# Antibody edits against a DP-EP family protein

A tryptophan on a β-strand is the most distinctive residue of this site on a DP-EP family protein from Alteromonadaceae. The binder is an antibody Fv.

Target sequence: MTTTPPNYNYDVTVDANGAFTITPIDGAPDSPITVSVPNTTITYTLTDNTASNMVFVSPEISDDPNGDLTWQVTNNGKSIVITDSDASKEDHICVKLVAAFVSPDPQIKNDPL

Starting binder: VH: QVQLQQSDAELVKPGASVKISCKASGYTFTGSVTHWVKQKPEQGLEWIGYIFHDDGDSKYNEKFKGKATLTADKSSSTAYMQLNSLTSEDSAVYFCKMIPFLYWGQGTTLTVSS VL: DIVMTQSQKFMSTSLGNRVSVTCKASQNIFENVAWFQQKPGQSPKTLIYSNSLRDSGVPDRFTGSGSGTDFTLTINNVQSEDLAEYFCQQELRSPKTFGGGTKLEIK

The predicted pose of the binder on its target:
């Protein structure tokens, strides 16, 4: 069904203690996200309330034994797009987001600026 | 200001257990994820597993299930790896990588010798 | 498990040259590759994550490219400090496997 897969968008704030707050945008579904349309995309974007030197890195994907979920970091690290390429049945998206500091500190390479 | 420090080198006998630590100092960061990696001399790198500090969610390379146990203390930003039933095949340098930091710990050398 | 293969174990080059370190995945990993540099006696250092994102402080002469199963770390204008071993790692699925490494020698 449908000629155009859904796009779900979320804002993500990571506070100074590393706690994530994920906010649906434009009526995107609450977690857990259920996907039944192939090539559905889910985009997470870091908000301006997140440290400016923080970027998304490899998320952890659970319960995807068939390899239906892929991810790509975009927007200079500020966004991550999850694609469900083969939702032949209802898929529950089980992705844990991970973010890291891009550190300019030559001593430690982890000092947020 | 943040430093990622692993525990000191260990020399142990076969059959023993060892617990290696990896600590981020200068921050308390409850949302950390630690990956552990093994490197034998003159060999490549093997991924052991990860642990999320906040809830203990972890995953292991099947090769290391039963050998390695990962734990973490989110209040101190410290991750631990216990290695059990040591043999000479466990002699290696063990590295941690603690996200949100994109660098590796200095490594902990484990030597298993009778 | 996804097998990552670095077919060249050794490479030798001269200062100022361009070298390409290659890595093949046993199955499609899209762009989910990271590259690390390890100098003798040191911990690995992250160069590239997610195929194209350079870690802070890494010179822009290091670039990652490729997709699917074939990936390349390109080092332009090779400097003496680039003497190291280079590893790829797939980040798509656990276990997060590494390539066997490529040692770069500078003449």
């Amino acid at each position: 069904m449908t000629t155009t897969p859904p796009n779900y968008n979320y804002d993500v704030t990571v506070d100074a203690n590393g706690a994530f707050t994920i906010t649906p945008i434009d009526g995107a579904p609450d977690s857990p996200i259920t996907v039944s349309v192939p090539n559905t995309t889910i985009t997470y974007t870091l908000t301006d309330n997140t440290a400016s030197n923080m970027v998304f890195v490899s998320p952890e994907i659970s319960d995807d034994p068939n390899g239906d979920l892929t991810w790509q970091v975009t927007n200079n690290g500020k966004s991550i797009v999850i694609t469900d390429s083969d939702a032949s049945k209802e898929d529950h998206i089980c992705v844990k987001l991970v973010a890291a500091f891009v550190s300019p500190d030559p001593q430690i390479k982890n000092d947020p600026l | 200001q943040v430093q990622l420090q692993q525990s000191d080198a260990e020399l142990v006998k076969p059959g023993a257990s060892v617990k290696i630590s990896c600590k981020a100092s200068g921050y308390t960061f409850t949302g950390s994820v630690t990956h552990w990696v093994k490197q034998k001399p003159e060999q490549g790198l093997e991924w052991i597993g990860y642990i999320f500090h906040d809830d203990g969610d972890s995953k292991y390379n099947e090769k290391f299930k039963g050998k390695a146990t990962l734990t973490a203390d989110k209040s101190s930003s410290t991750a631990y790896m216990q290695l059990n039933s040591l043999t000479s095949e466990d002699s290696a340098v063990y590295f941690c990588k603690m996200i949100p930091f994109l660098y590796w710990g200095q490594g902990t050398t484990l030597t298993v010798s009778s | 498990d996804i097998v990552m293969t670095q077919s060249q174990k050794f490479m030798s080059t001269s200062l100022g040259n361009r070298v390409s370190v290659t890595c093949k995945a046993s199955q499609n990993i899209f762009e989910n590759v990271a590259w690390f540099q390890q100098k003798p006696g040191q911990s690995p250092k992250t160069l590239i994550y997610s195929n194209s994102l350079r870690d802070s402080g890494v010179p822009d002469r290091f670039t990652g490219s490729g997709s699917g199963t074939d990936f390349t770390l390109t080092i332009n204008n090779v400097q003496s400090e680039d003497l190291a071993e280079y590893f790829c790692q797939q980040e798509l699925r656990s276990p997060k496997t590494f390539g066997g490494g490529t040692k770069l020698e500078i003449k």

Every structure and every effect on binding here is computed, not measured. HC and LC mark the binder's heavy and light chains, each numbered sequentially, and residues without either label belong to the target. The reference is the best design so far, beginning with the starting binder.

## Trial 1: HC Tyr50Trp + HC Ile99Ser + HC Tyr103Arg

The predicted call on these edits is sharply reduced binding. In the reference, HC Tyr50 lies against Glu60, HC Ile99 covers Val57, Val98 and Ala100, and HC Tyr103 has no stable contact. Serine would leave that hydrophobic patch poorly covered, but without a reliable pose this is inference.

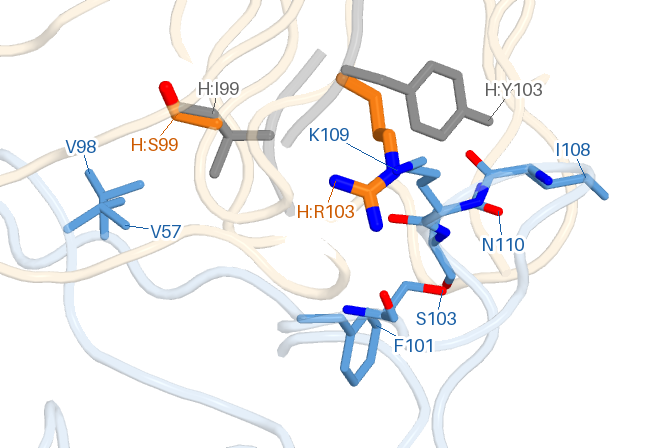
HC Ile99Ser + HC Tyr103Arg overlaid on the reference pose with Val57, Val98 and Ile108, showing old side chains in gray, new in orange and the target in blue. Throughout, dashed lines are the polar contacts of just the one model drawn; the discussion ignores those that don't recur across predictions.

## Trial 2: HC Ile99Val + LC Asp55Ser

Were the binder to take on this pair, the expected result would be a large loss of binding. No dependable pose emerges. LC Asp55 only grazes Val102, so suspicion falls on shortening HC Ile99, whose extra carbon may help fill the hydrophobic patch.

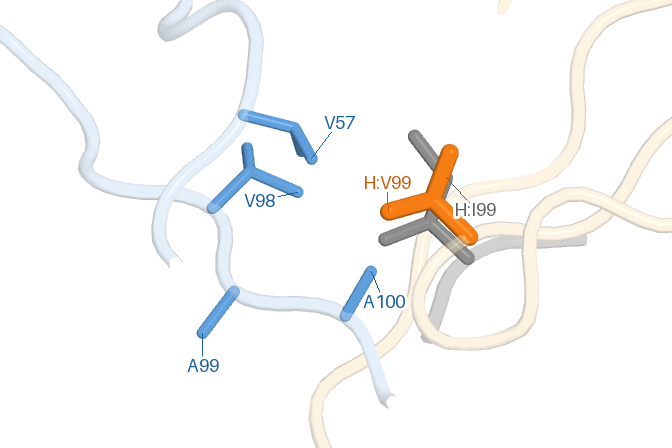
HC Ile99Val with Val57, Val98 and Ala100.

## Trial 3: LC Leu92Trp + LC Arg93Lys

These substitutions greatly reduce predicted affinity. LC Arg93 forms a salt bridge with Asp64 and hydrogen-bonds to the Gly67 and Leu69 backbones, a network lysine may struggle to span. Tryptophan could also crowd residues 69–71, which LC Leu92 just brushes. The variant's placement is too uncertain to tell.

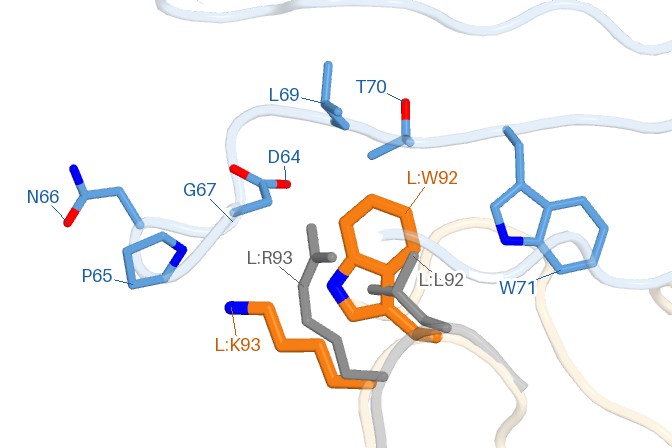
LC Leu92Trp + LC Arg93Lys overlaid on the reference pose with Asp64, Gly67, Leu69 and Trp71.

## Trial 4: HC Tyr50Asp + HC Phe101Tyr

For this variant, the interface is predicted to bind far worse. It has no trustworthy pose. Aspartate would put a negative charge beside Glu60, while tyrosine adds a hydroxyl where HC Phe101 meets the target's own Phe101. Either could be costly.

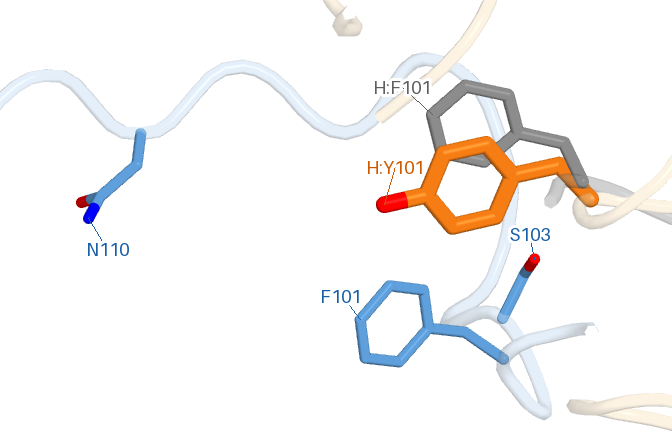
HC Phe101Tyr with target Phe101 and Ser103.

## Trial 5: HC Phe101Gln + HC Tyr103Gln + LC Asp55Lys

Against the target, this variant is computed to perform far worse than the reference. Its position is unresolved. Of the three original residues, only HC Phe101 makes a firm contact, and glutamine probably substitutes poorly for its ring against target Phe101.

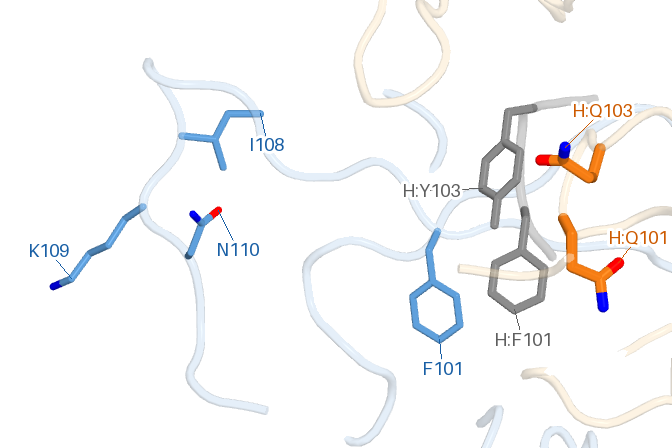
HC Phe101Gln + HC Tyr103Gln with target Phe101 and Ile108.

## Trial 6: HC Tyr27Asn + HC Phe29Asn + LC Lys96Tyr

The binder carrying these edits underperforms the reference by a wide margin in predicted binding. They remove the rings resting on Pro112 and on Asn17, Gly18 and Phe101, along with the LC Lys96 salt bridge to Glu60. No reliable pose shows which loss matters most.

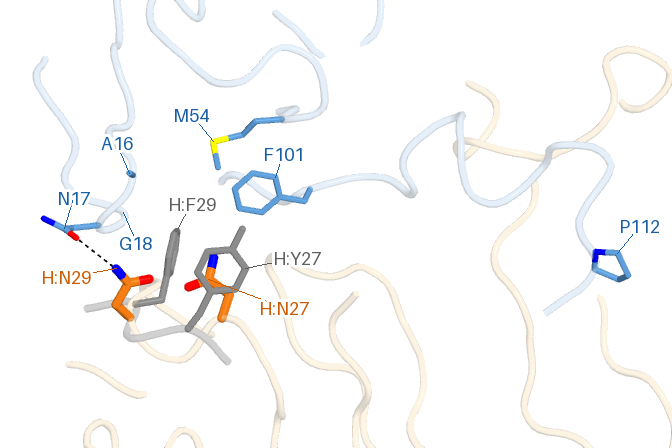
HC Tyr27Asn + HC Phe29Asn with Asn17, Gly18, Phe101 and Pro112.

## Trial 7: HC Phe101Thr + HC Leu102Phe + HC Tyr103Asn

For this CDR-H3 trio, the prediction is much weaker binding. Threonine gives up the aromatic contact with Phe101, and phenylalanine may be too bulky where HC Leu102 meets Ala100. The variant cannot be placed with confidence, so both explanations are tentative.

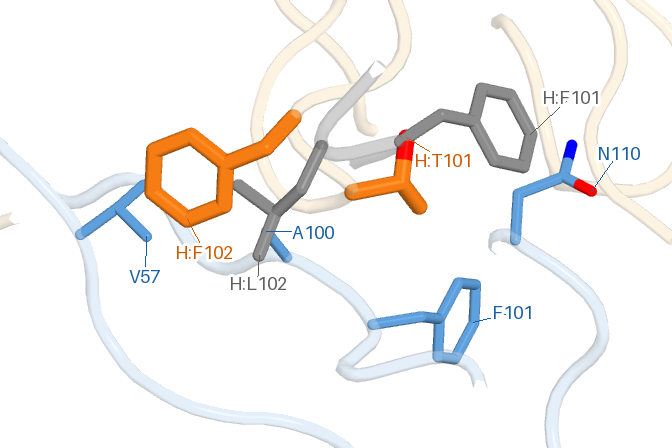
HC Phe101Thr + HC Leu102Phe overlaid on the reference pose with Ala100 and target Phe101.

## Trial 8: HC Lys59Arg + HC Pro100Trp + LC Glu91Thr

With these edits, the binder would be expected to lose much of its binding. No convincing pose forms. HC Pro100 nestles against Ala100 and Phe101, hydrogen-bonding backbone to backbone with the latter, and tryptophan may distort that fit. LC Glu91's contacts with Ser58 and Trp71 are also at risk, whereas HC Lys59 has no stable partner.

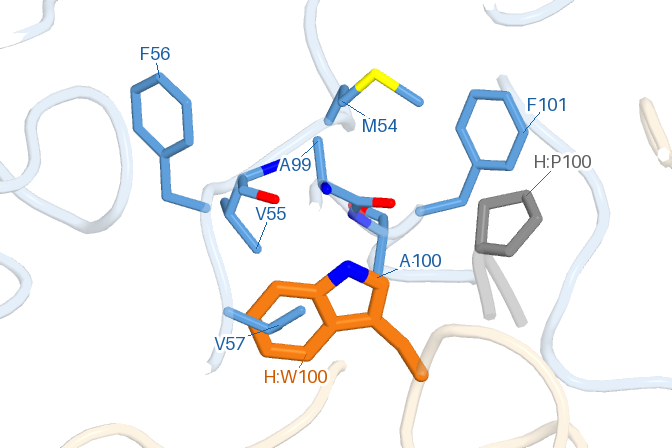
HC Pro100Trp overlaid on the reference pose with Val57, Ala100 and Phe101.

## Trial 9: HC Phe29Leu + LC Phe30Leu

This double substitution enhances predicted affinity. HC Leu29 keeps Asn17 but loses Gly18 and Phe101, while LC residue 30 moves from Thr70 to Gln72. LC Glu31 trades its earlier Gln72 hydrogen bond for a backbone one, and LC Asn32 gains a bond to the Trp71 backbone. Better seating of CDR-L1 along this strand may outweigh the losses, which include contacts with Ala100 and Val73. Both edits enter the reference.

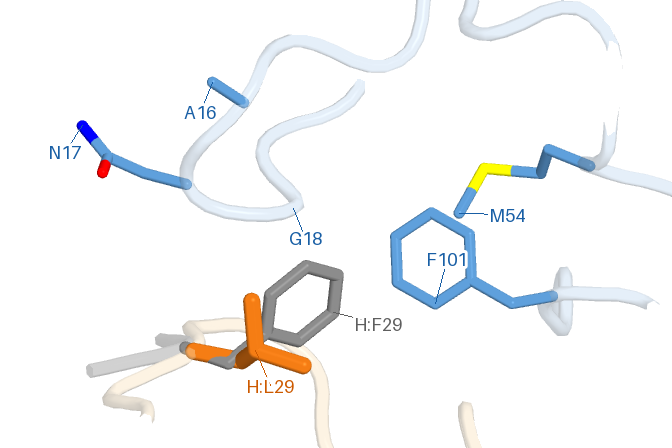
HC Phe29Leu with Asn17, Gly18 and Phe101.

## Trial 10: HC Phe52Trp + HC Pro100Ile + LC Glu31Gln

The interface of this variant binds worse in the prediction. HC Trp52 keeps Lys96 and Val98 but loses Glu60. HC Ile100 loses steady contact altogether, including the backbone bond to Phe101, and LC Gln31 touches Gln72 without its backbone bond. Losing these two anchors plausibly loosens the fit.

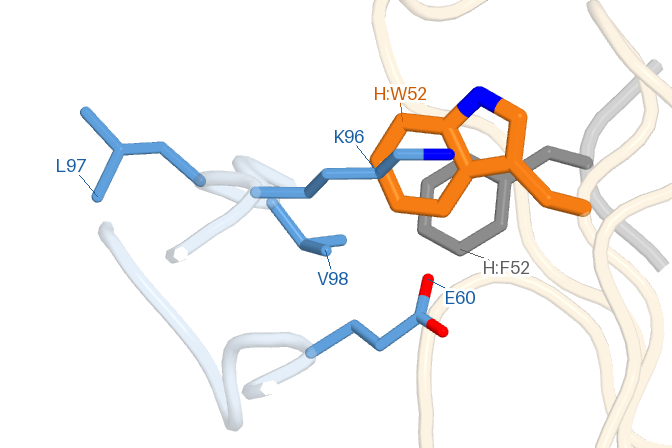
HC Phe52Trp with Glu60, Lys96 and Val98.

## Trial 11: HC Leu29Phe + HC Tyr50Phe + LC Leu92Met

Against the target, this variant is predicted to perform better than the reference. The restored HC Phe29 reaches Gly18, Met54 and Phe101 as well as Asn17. HC Phe50 stays against Glu60 without tyrosine's hydrogen bond, and LC Met92 preserves leucine's contacts with Thr70 and Trp71. The ring's broader coverage is the likeliest benefit, though it is not tested alone. All three edits carry forward.

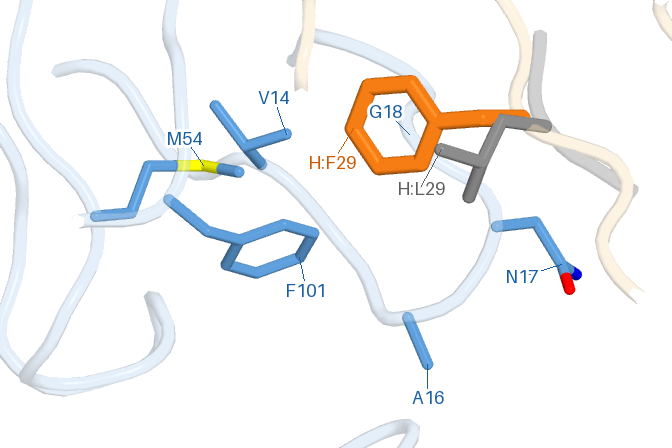
HC Leu29Phe with Asn17, Gly18, Met54 and Phe101.

## Trial 12: HC Thr30Ile + LC Tyr49Phe + LC Asp55Asn

The binder with these edits outperforms the reference in computed binding. HC Ile30 keeps the backbone-to-backbone bond with Asn17, exchanging threonine's second bond and Gly18 contact for packing against Asn17 and Ala19. LC Phe49 still covers Val55 and Val102, while LC Asn55 gives up the hydrogen bonds to Ser103. Nonpolar packing may repay the lost bonds, but the contacts do not settle this. All three join the reference.

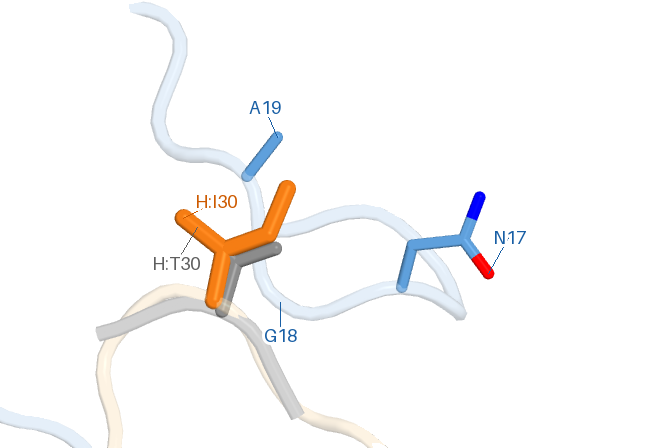
HC Thr30Ile with Asn17, Gly18 and Ala19.

## Trial 13: LC Leu30Phe + LC Phe49Tyr + LC Met92Leu

The predicted call on these three reversions is greatly reduced binding. LC Phe30 returns from Gln72 to Thr70, and LC Tyr49 leaves Val55 and Val102 for Val57. LC Leu92 loses Thr70 and its backbone bond to Trp71. Despite added CDR-H3 packing, the light chain appears less well seated, suggesting that the three reference residues matter as a group.

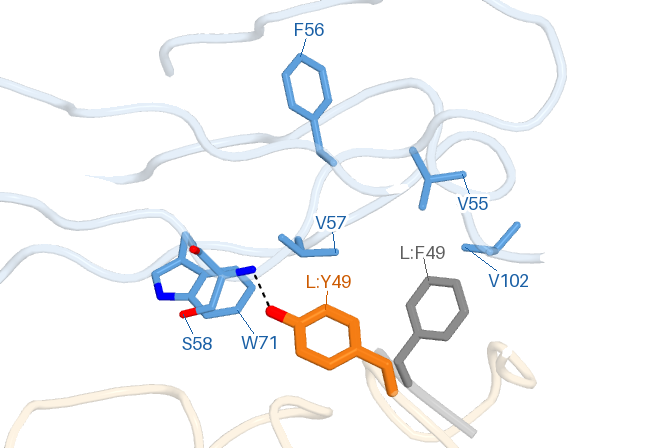
LC Phe49Tyr with Val55, Val57 and Val102.

## Trial 14: HC Phe52Ile + LC Glu31Arg + LC Asn55Pro

Were the binder to adopt this set, the modelled result would be a loss of binding. HC Ile52 holds only Lys96, dropping Glu60 and Val98, and LC Pro55 remains peripheral. LC Arg31 loses the backbone bond to Gln72, and LC Met92 loses its bond to Trp71. New contacts with Ala16 and Phe101 apparently do not compensate.

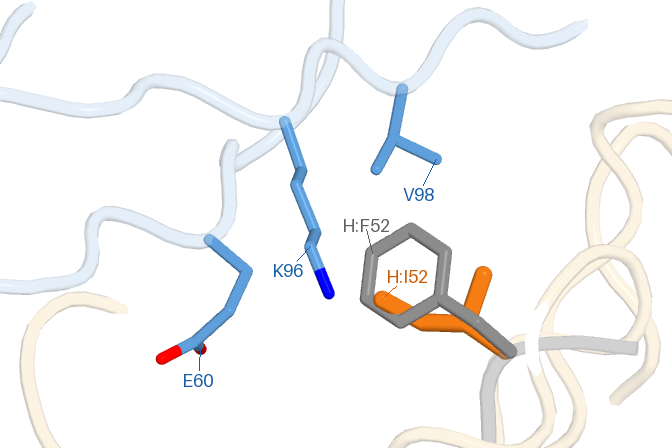
HC Phe52Ile with Glu60, Lys96 and Val98.

## Trial 15: HC Ile30Gln + HC Phe52Arg + LC Glu91Asn

These substitutions cut predicted affinity sharply. The binder adopts a different pose: HC Gln30 moves from Asn17 to Ser58 and Trp71, HC Arg52 pairs with Asp64, and LC Asn91 leaves Ser58 for Asn66, Asp86 and Ser88. Arginine beside Lys96 may disfavor the original arrangement.

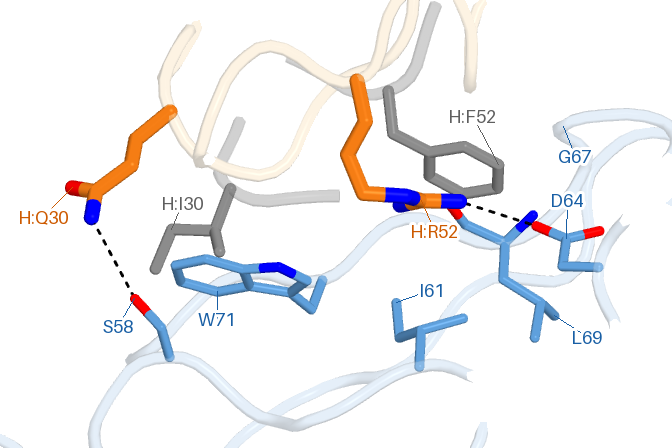
HC Ile30Gln + HC Phe52Arg, with the old binder overlaid on the new pose, near Ser58, Asp64 and Trp71.

## Trial 16: HC Phe52Leu + LC Ser50Trp

For this pair, the interface is expected to bind far worse. No dependable pose is found. Leucine removes the ring spanning Glu60, Lys96 and Val98, and tryptophan may not fit where the small LC Ser50 meets Val73.

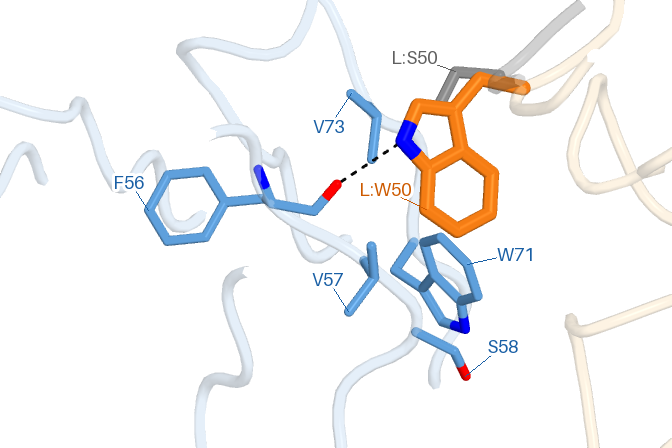
LC Ser50Trp with Val57, Trp71 and Val73.

## Trial 17: HC Phe29Met + LC Leu30Asp

Against the target, this variant is predicted to fare far worse than the reference. HC Met29 touches Asn17, Gly18 and Phe101 but misses Val14 and Met54. LC Asp30 leaves Gln72 and only skims Thr70 and Trp71. HC Ile30 and HC Ile99 also lose packing, suggesting a broadly looser interface despite a new LC Asn32 bond to Trp71.

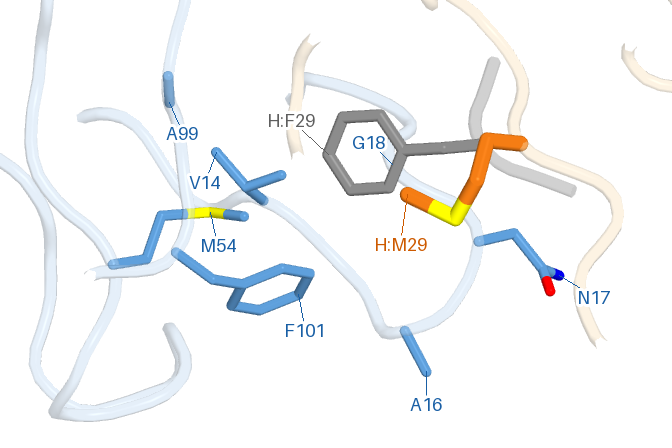
HC Phe29Met with Val14, Gly18, Met54 and Phe101.

## What this target wants from a binder

The best design comes from trial 12, with a confident modelled interface and far better predicted binding than the start. Its net edits are HC Thr30Ile + HC Tyr50Phe + LC Phe30Leu + LC Tyr49Phe + LC Asp55Asn + LC Leu92Met.

Final binder: VH: QVQLQQSDAELVKPGASVKISCKASGYTFIGSVTHWVKQKPEQGLEWIGFIFHDDGDSKYNEKFKGKATLTADKSSSTAYMQLNSLTSEDSAVYFCKMIPFLYWGQGTTLTVSS VL: DIVMTQSQKFMSTSLGNRVSVTCKASQNILENVAWFQQKPGQSPKTLIFSNSLRNSGVPDRFTGSGSGTDFTLTINNVQSEDLAEYFCQQEMRSPKTFGGGTKLEIK

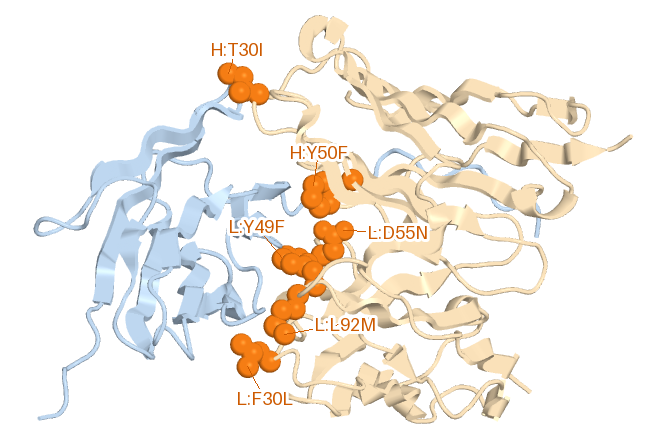
The final complex, with the target pale blue, the binder pale orange and side chains that differ from the start as orange spheres.

Every trial combines edits, so preferences at single positions are inferences. On the heavy chain, the predictions favor hydrophobic coverage: HC Phe29 against Val14, Met54 and Phe101, HC Ile30 against Asn17 and Ala19, HC Phe52 across Glu60, Lys96 and Val98, and HC Ile99 on Val57 and Val98. HC Pro100 holds a backbone bond to Phe101.

On the light chain, they favor flexible nonpolar side chains at LC 30 and LC 92, with LC Glu31, LC Asn32 and LC Met92 hydrogen-bonding along the Trp71–Gln72 strand. LC Phe49 covers Val55 and Val102. Charge is complementary: HC Asp55 and HC Asp57 face Lys96, while HC Lys59 and LC Lys96 face Glu60.

The predictions argue against shrinking HC Ile99, replacing HC Phe52, HC Pro100, HC Phe101 or LC Arg93, and placing like charges beside Glu60 or Lys96. They also disfavor tryptophan at HC 50, LC 50 or LC 92, and aspartate at LC 30.